# Editing a minibinder against a Vibrio Cro/CI family regulator

The target, a Cro/CI family transcriptional regulator from Vibrio: MNKLREFLNGLSPIDQSQFATDCGTTIASLRTAISKKSKLGAALCMKIEVQSHQKVTRLDLLSTTDCLAIWPNEFNRSNLELNL

The starting binder, a 93-residue miniprotein: MNRPEREIFELVDEFVSPGERKKFLEIALYLIKNGYPPEKMSEYLKEIEGDGEDLMDVMEYILGYYELAKRKSPEAAESLIELIKERIEELSQ

Backbone model:
């Protein structure tokens, strides 16, 4: 979640709002999730990765275990560190 | 009201306790008028109940909107100031 906070803080307020809208949510909802360290749904994590142009990845938002469970074909390669 | 101020006040309502919202917005107006460096902003926000990083994020959001409004026109900047003052007045009732 620190990566998402840093990414948002690097945007103008209007771009922060637009980013949240492009992800199908609101800036207040994203800020609340960051503050409470809430687990984001898979669809939102993917939209954040896409809309941030991979500056914030699904691994920045979810645990390695969660990413392996949701996207097993994308996270089973040697460049993924597995700590179970 | 238009969307930017609604987002500002949603963030304030989410992260600033009810009894402190007026003071938080008064600090925002003060910083707008005086252009203090970020260290001063952190100093003033320590007097507000809440998570310091969250409060900084919300304050920077407000000040960022002011800078955008100022670049558009003096009227847009003044309109934002008046909206904040109006909210402060509401919180005084």
């Amino acid at each position: 979640m620190n990566k998402l906070r840093e990414f948002l803080n690097g945007l103008s307020p209007i771009d922060q709002s637009q980013f949240a809208t492009d992800c199908g949510t609101t800036i207040a909802s994203l800020r609340t999730a960051i503050s409470k360290k809430s687990k984001l749904g898979a669809a939102l994590c993917m939209k954040i990765e896409v809309q941030s142009h991979q500056k914030v990845t699904r691994l920045d938002l979810l645990s390695t275990t969660d990413c392996l469970a949701i996207w097993p074909n994308e996270f089973n390669r040697s460049n993924l560190e597995l700590n179970l | 009201m238009n969307r930017p101020e609604r987002e500002i006040f949603e963030l304030v309502d989410e992260f600033v306790s009810p009894g402190e919202r007026k003071k938080f917005l008064e600090i925002a107006l003060y910083l707008i008028k005086n252009g203090y460096p970020p260290e001063k902003m952190s100093e003033y926000l320590k007097e507000i109940e809440g998570d310091g990083e969250d409060l900084m994020d919300v304050m920077e959001y407000i000040l960022g909107y002011y800078e955008l409004a100022k670049r558009k026109s003096p009227e847009a900047a003044e309109s934002l100031i008046e909206l904040i003052k109006e909210r402060i007045e509401e919180l005084s009732q």

The site is mostly helical. Binder helix 1 meets target Ser17, Ile27, Ala28, Arg31, Thr32 and Ser35. Binder helix 4 sets aspartates against target Arg5 and Arg31, and larger side chains against target Pro13, Ile14, Gln16 and Ile27.

All structures and binding outcomes here are computed, and none comes from an experiment. Each round edits the baseline, meaning the best design so far.

## The acidic side chains of helices 1 and 4

Is the p.Glu7Arg variant predicted to bind worse than the starting design? Yes, far worse. In helix 1, binder Glu7 hydrogen-bonds to target Ser17 and rests against target Ile27. With arginine, the model cannot place the binder reliably. A longer, positive side chain probably cannot stand in for the carboxylate that accepts the serine's hydrogen bond.

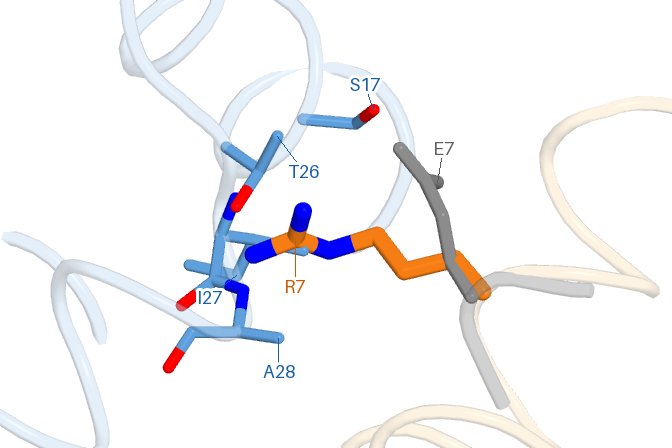
The p.Glu7Arg variant is laid onto the earlier design's pose near target Ser17, Ile27 and Ala28, with the old side chain gray, the new one orange and target residues blue. Only one of the repeated predictions is pictured each time, with dashes for its possible hydrogen bonds; only those that persist from model to model count as bonds in the text.

Is it correct to say that p.Asp54Tyr outperforms the baseline in predicted binding? No, it underperforms by a wide margin. Binder Asp54, in helix 4, forms a salt bridge with target Arg5 and a hydrogen bond with target Ser35. The variant has no dependable docking position, plausibly because a bulky, neutral ring cannot supply that charge pairing.

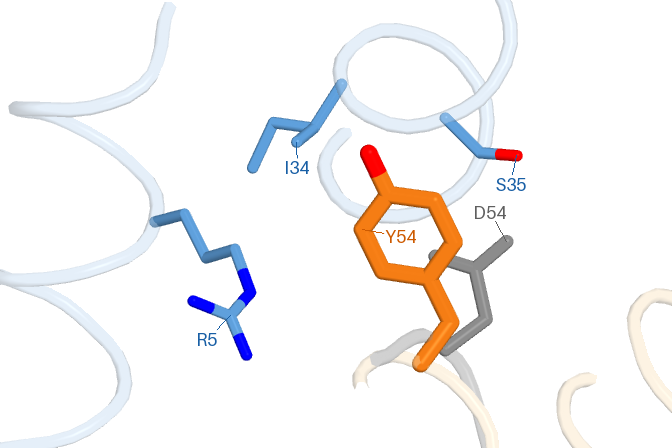
The p.Asp54Tyr edit is shown with target Arg5, Ile34 and Ser35.

Following p.Glu10Leu, how does the binder compare with the baseline? It is predicted to bind worse. Binder Glu10 in helix 1 only grazes target Ala28, and leucine makes no lasting contact. So small a change in contacts does not explain the decline.

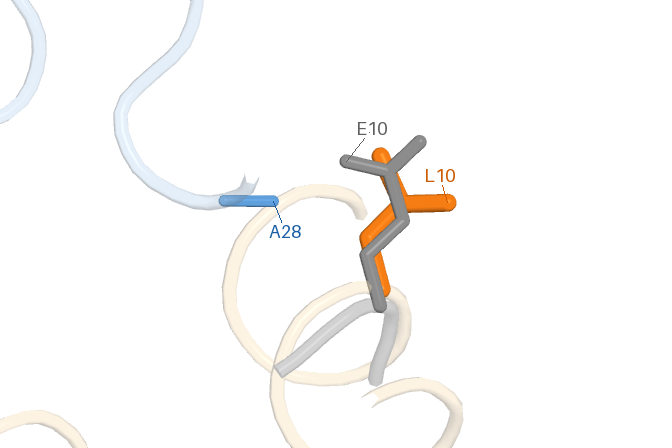
The p.Glu10Leu edit is shown beside target Ala28.

Does p.Glu7Pro improve modelled binding? No, it makes it worse. Proline loses the hydrogen bond to target Ser17 and merely brushes that residue and target Ile27. Elsewhere, binder Asp54 loses its salt bridge and binder Tyr61 leaves target Ile27. New contacts, from binder Glu53 to target Arg5 and from binder Tyr61 to the backbone of target Pro13, apparently do not compensate.

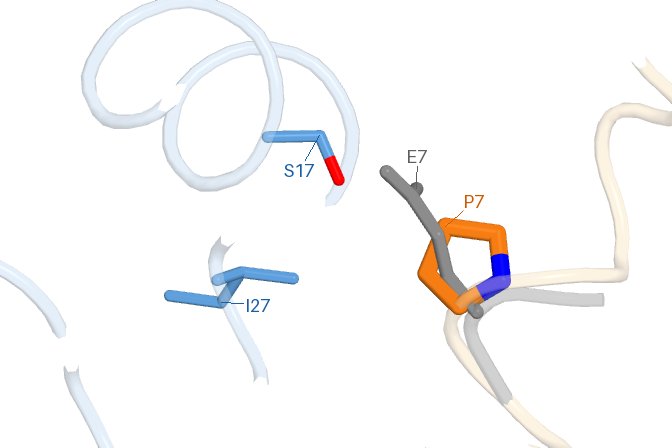
The p.Glu7Pro edit is shown with target Ser17 and Ile27.

## Both binder helices and the surface around target Pro13

How does p.Glu10Arg with p.Leu68Phe fare against the target? Far worse than the baseline, by prediction. Binder Glu10 has only its faint contact with target Ala28, while binder Leu68 in helix 4 lies against target Pro13 and Ile14. The variant's placement is uncertain. Charge reversal or the larger ring could be responsible, and the pair cannot be separated.

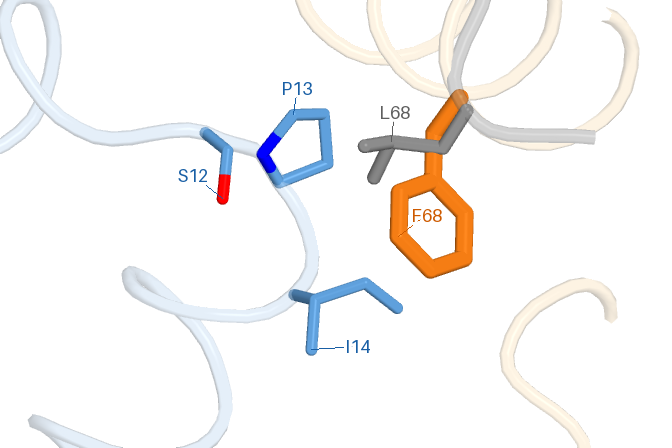
The p.Leu68Phe edit is shown with target Ser12, Pro13 and Ile14.

Is p.Glu10Leu with p.Tyr61Leu likely to strengthen binding? No, it is predicted to weaken it greatly. Binder Tyr61 in helix 4 covers target Pro13, Gln16 and Ile27, and the variant yields no trustworthy complex. Since p.Glu10Leu alone does less harm, losing the broad aromatic ring probably adds to the damage.

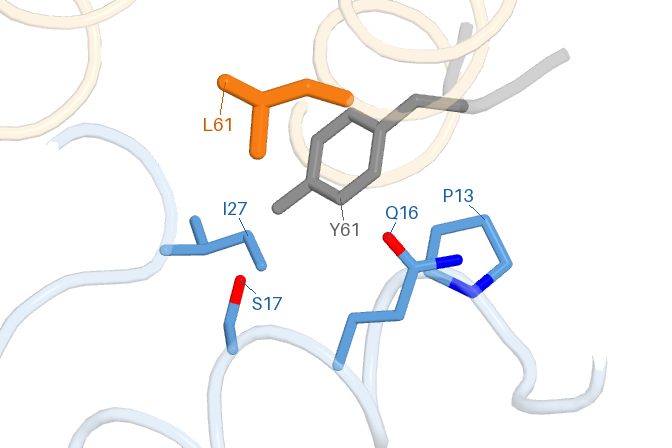
The p.Tyr61Leu edit is shown with target Pro13, Gln16, Ser17 and Ile27.

Is the variant with p.Glu7Lys and p.Asp54Ser expected to bind worse than the baseline? Yes, much worse, and the model settles on no convincing arrangement. The edits remove the carboxylates that engage target Ser17 and Arg5. Lysine reverses one charge and serine cannot form a salt bridge, though their separate shares are unknown.

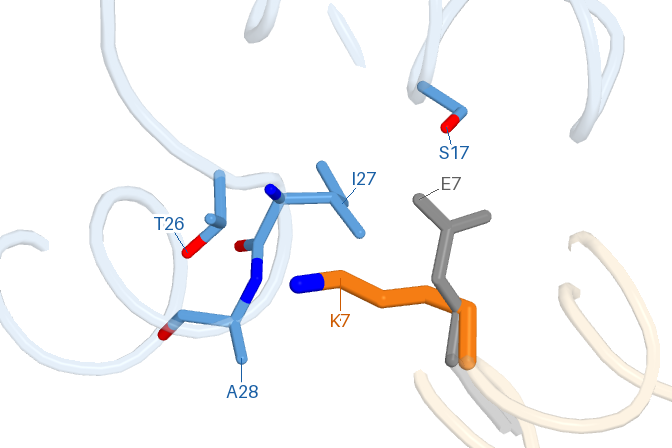
The p.Glu7Lys edit, with the variant laid onto the earlier design's pose, is shown near target Ser17, Ile27 and Ala28.

## Helix 4 and its surroundings

Is it correct that p.Glu60Arg outperforms the baseline? Yes, it is predicted to bind better, and it becomes the new baseline. Neither glutamate nor arginine at this helix 4 position keeps in contact with the target, although binder Glu53 now leans against target Arg5. Arginine might ease repulsion among the helix's acidic residues, but the contacts leave the cause open.

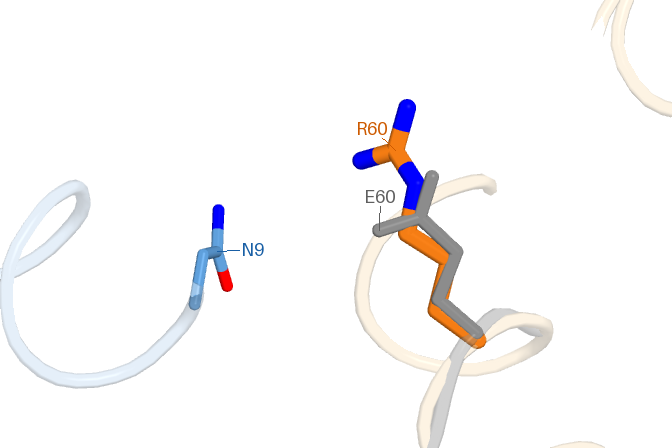
The p.Glu60Arg edit is shown near target Asn9.

Following p.Tyr61Phe and p.Glu82Asn, how does the binder compare with the baseline? Its predicted binding is better, and both edits are carried forward. Binder Phe61 covers target Pro13, Gln16 and Ile27 just as tyrosine does, suggesting that the hydroxyl is dispensable. Binder position 82, in helix 5, stays clear of the target before and after. Neither edit can be credited alone.

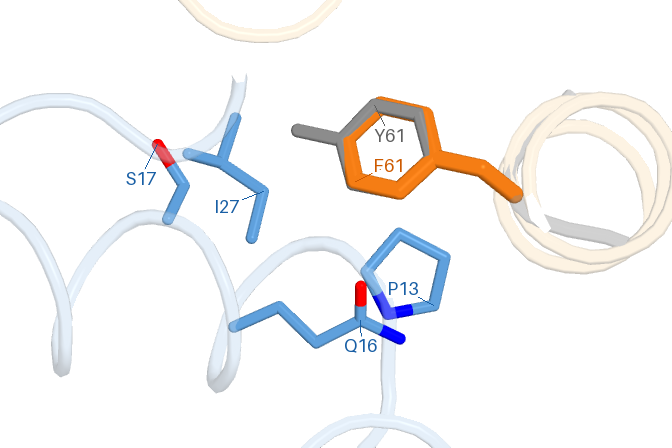
The p.Tyr61Phe edit is shown with target Pro13, Gln16, Ser17 and Ile27.

## The ends of helix 1 and outlying helix 5

Does p.Pro4Val improve predicted binding? Yes, greatly, and it joins the baseline. Binder Pro4, near the start of helix 1, has no stable contact, whereas valine nestles against target Ile14. Neighbouring binder Arg3 also gains hydrogen bonds to target Ser17 and Gln18. The branched side chain likely extends the hydrophobic contact, and removing proline may let the helix tip adjust to present the arginine.

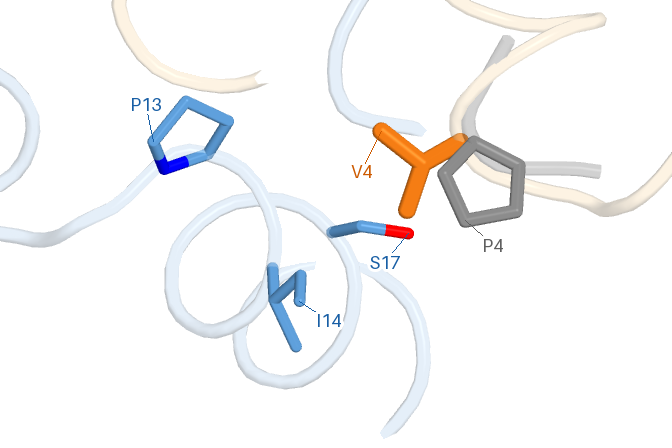
The p.Pro4Val edit is shown with target Pro13, Ile14 and Ser17.

Briefly, how does p.Glu14Thr fare compared with the baseline? About equally in the model, so it is not kept. Binder Glu14 touches and hydrogen-bonds to target Thr32. The shorter threonine only skims target Ala28 and Thr32, while binder Glu10 gains contact with target Ala28. That hydrogen bond seems to add little, perhaps because water can replace it.

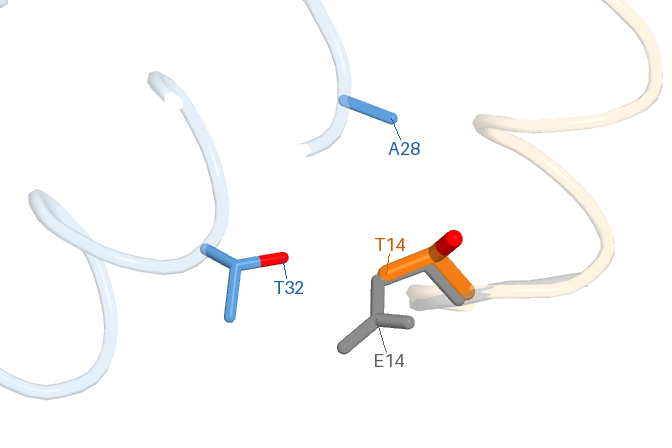
The p.Glu14Thr edit is shown with target Ala28 and Thr32.

Is p.Lys85Glu likely to strengthen binding? No, the prediction is neutral and the baseline stands. Binder position 85 is in helix 5, where neither side chain engages the target, which may be why a charge reversal goes unnoticed.

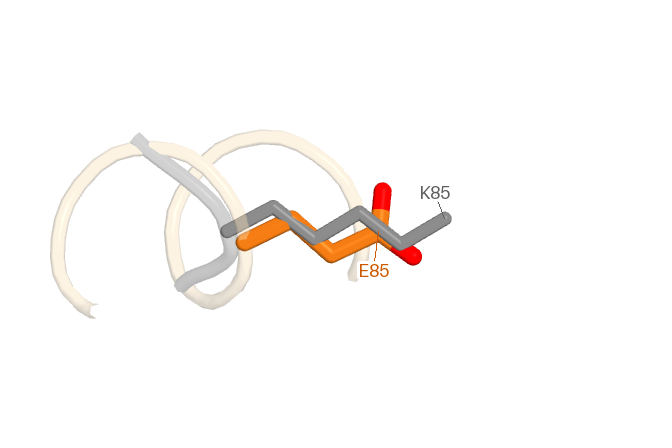
The p.Lys85Glu edit is shown with no target residue close enough to draw.

## From target Ile27 across to Thr32 and Ser35

Is the variant with p.Glu7Leu and p.Asp54Thr predicted to bind worse than the baseline? Yes, far worse, with no reliable bound arrangement. Leucine could in principle suit target Ile27, but it cannot hydrogen-bond to target Ser17, and threonine offers no charge to target Arg5. Either loss, or both, may be the cause.

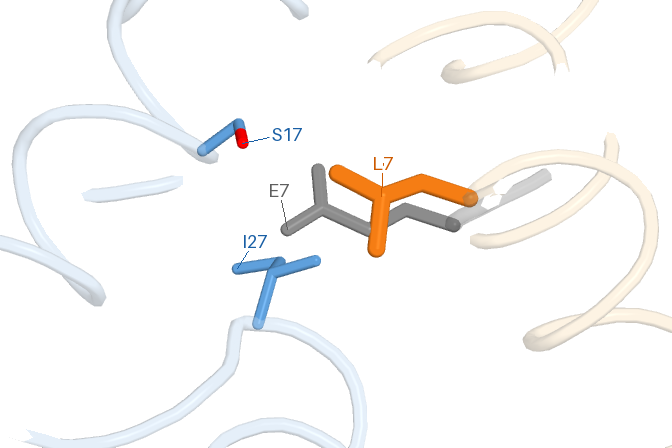
The p.Glu7Leu edit is shown with target Ser17 and Ile27.

Is it correct to say that p.Phe61Met outperforms the baseline? No, its computed binding falls far short. Methionine still reaches target Pro13 and Ile27 but loses target Gln16. Binder Val4 gains contact with target Pro13, while binder Glu14 no longer lies snugly against target Thr32. A flat, rigid ring probably fills this surface better than a flexible chain, which also fits the round with leucine here.

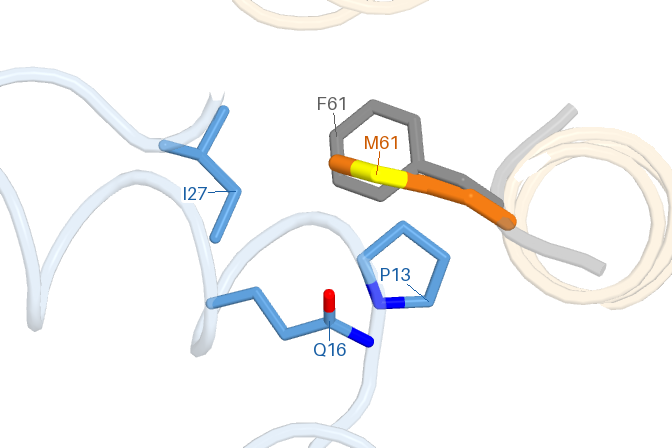
The p.Phe61Met edit is shown with target Pro13, Gln16 and Ile27.

Following p.Glu7Tyr and p.Phe15Pro, how does the binder compare with the baseline? It is expected to bind far worse, and its position on the target becomes uncertain. The edits remove the carboxylate facing target Ser17 and the ring lying across target Arg31, Thr32 and Ser35. Proline may also distort helix 1, but neither edit is tested alone.

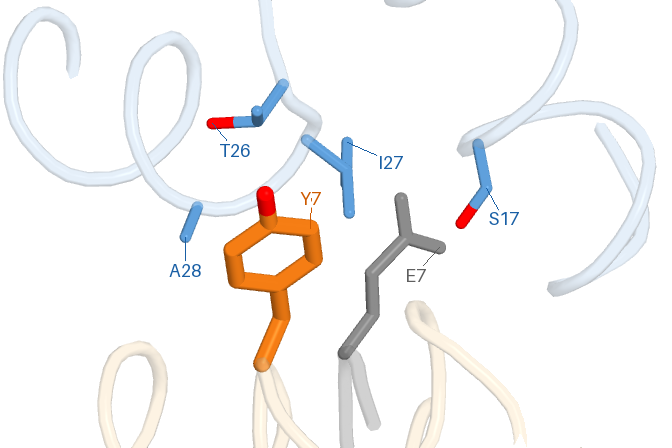
The p.Glu7Tyr edit is shown with target Ser17, Thr26, Ile27 and Ala28.

Does p.Glu14Asp improve modelled binding? No, it is roughly neutral and is not retained. Aspartate keeps the charge but loses the hydrogen bond to target Thr32, making only glancing contact with it and target Ala28. Binder Asp54 meanwhile sits more closely against target Ser35. As with threonine, shortening this side chain appears to cost little.

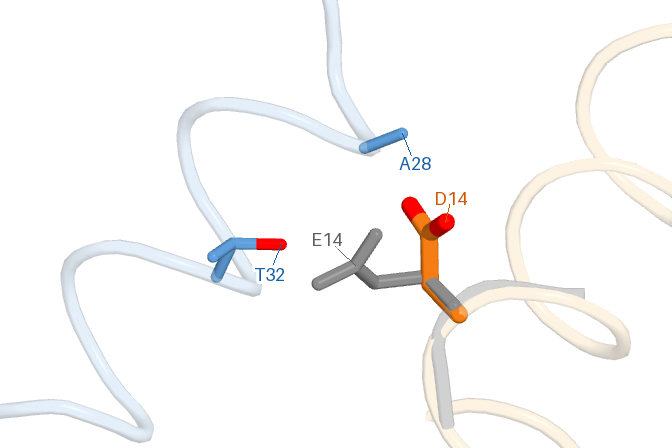
The p.Glu14Asp edit is shown with target Ala28 and Thr32.

## The whole interface

The best design carries p.Pro4Val, p.Glu60Arg, p.Tyr61Phe and p.Glu82Asn. It is predicted to bind far better than the starting design, with a confidently modelled interface.

Its sequence is: MNRVEREIFELVDEFVSPGERKKFLEIALYLIKNGYPPEKMSEYLKEIEGDGEDLMDVMRFILGYYELAKRKSPEAAESLINLIKERIEELSQ

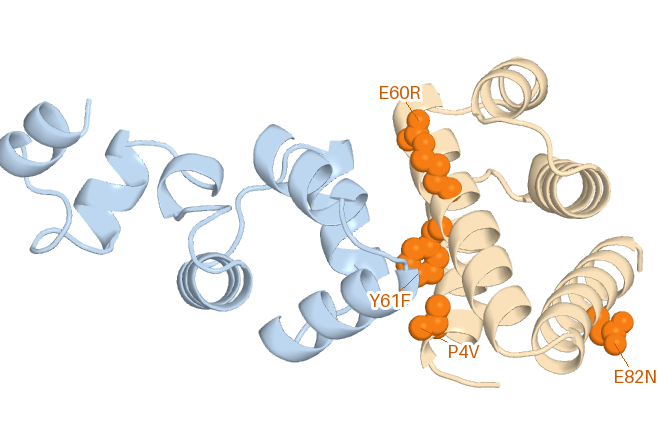
The final complex is shown with the target pale blue, the binder pale orange and the side chains that differ from the start as orange spheres.

The predictions favor a binder with glutamate at position 7 for target Ser17, aspartate at 54 for target Arg5 and Ser35, and an aromatic ring at 61 over target Pro13, Gln16 and Ile27. They also favor valine at 4 against target Ile14, with binder Arg3 hydrogen-bonding to target Ser17, Gln18 and Thr21. Arginine at 60 is preferred for reasons that remain unclear.

Binder Asp57 pairs with target Arg5 and Arg31, and binder Leu11, Phe15, Tyr65 and Leu68 supply further hydrophobic contact, though none is edited in isolation. Binder positions 14 and 85 tolerate the substitutions tried.

The edits to avoid, on these predictions, are those that remove the carboxylate at binder position 7 or 54, trade the ring at 61 for a nonaromatic chain, or put leucine at 10.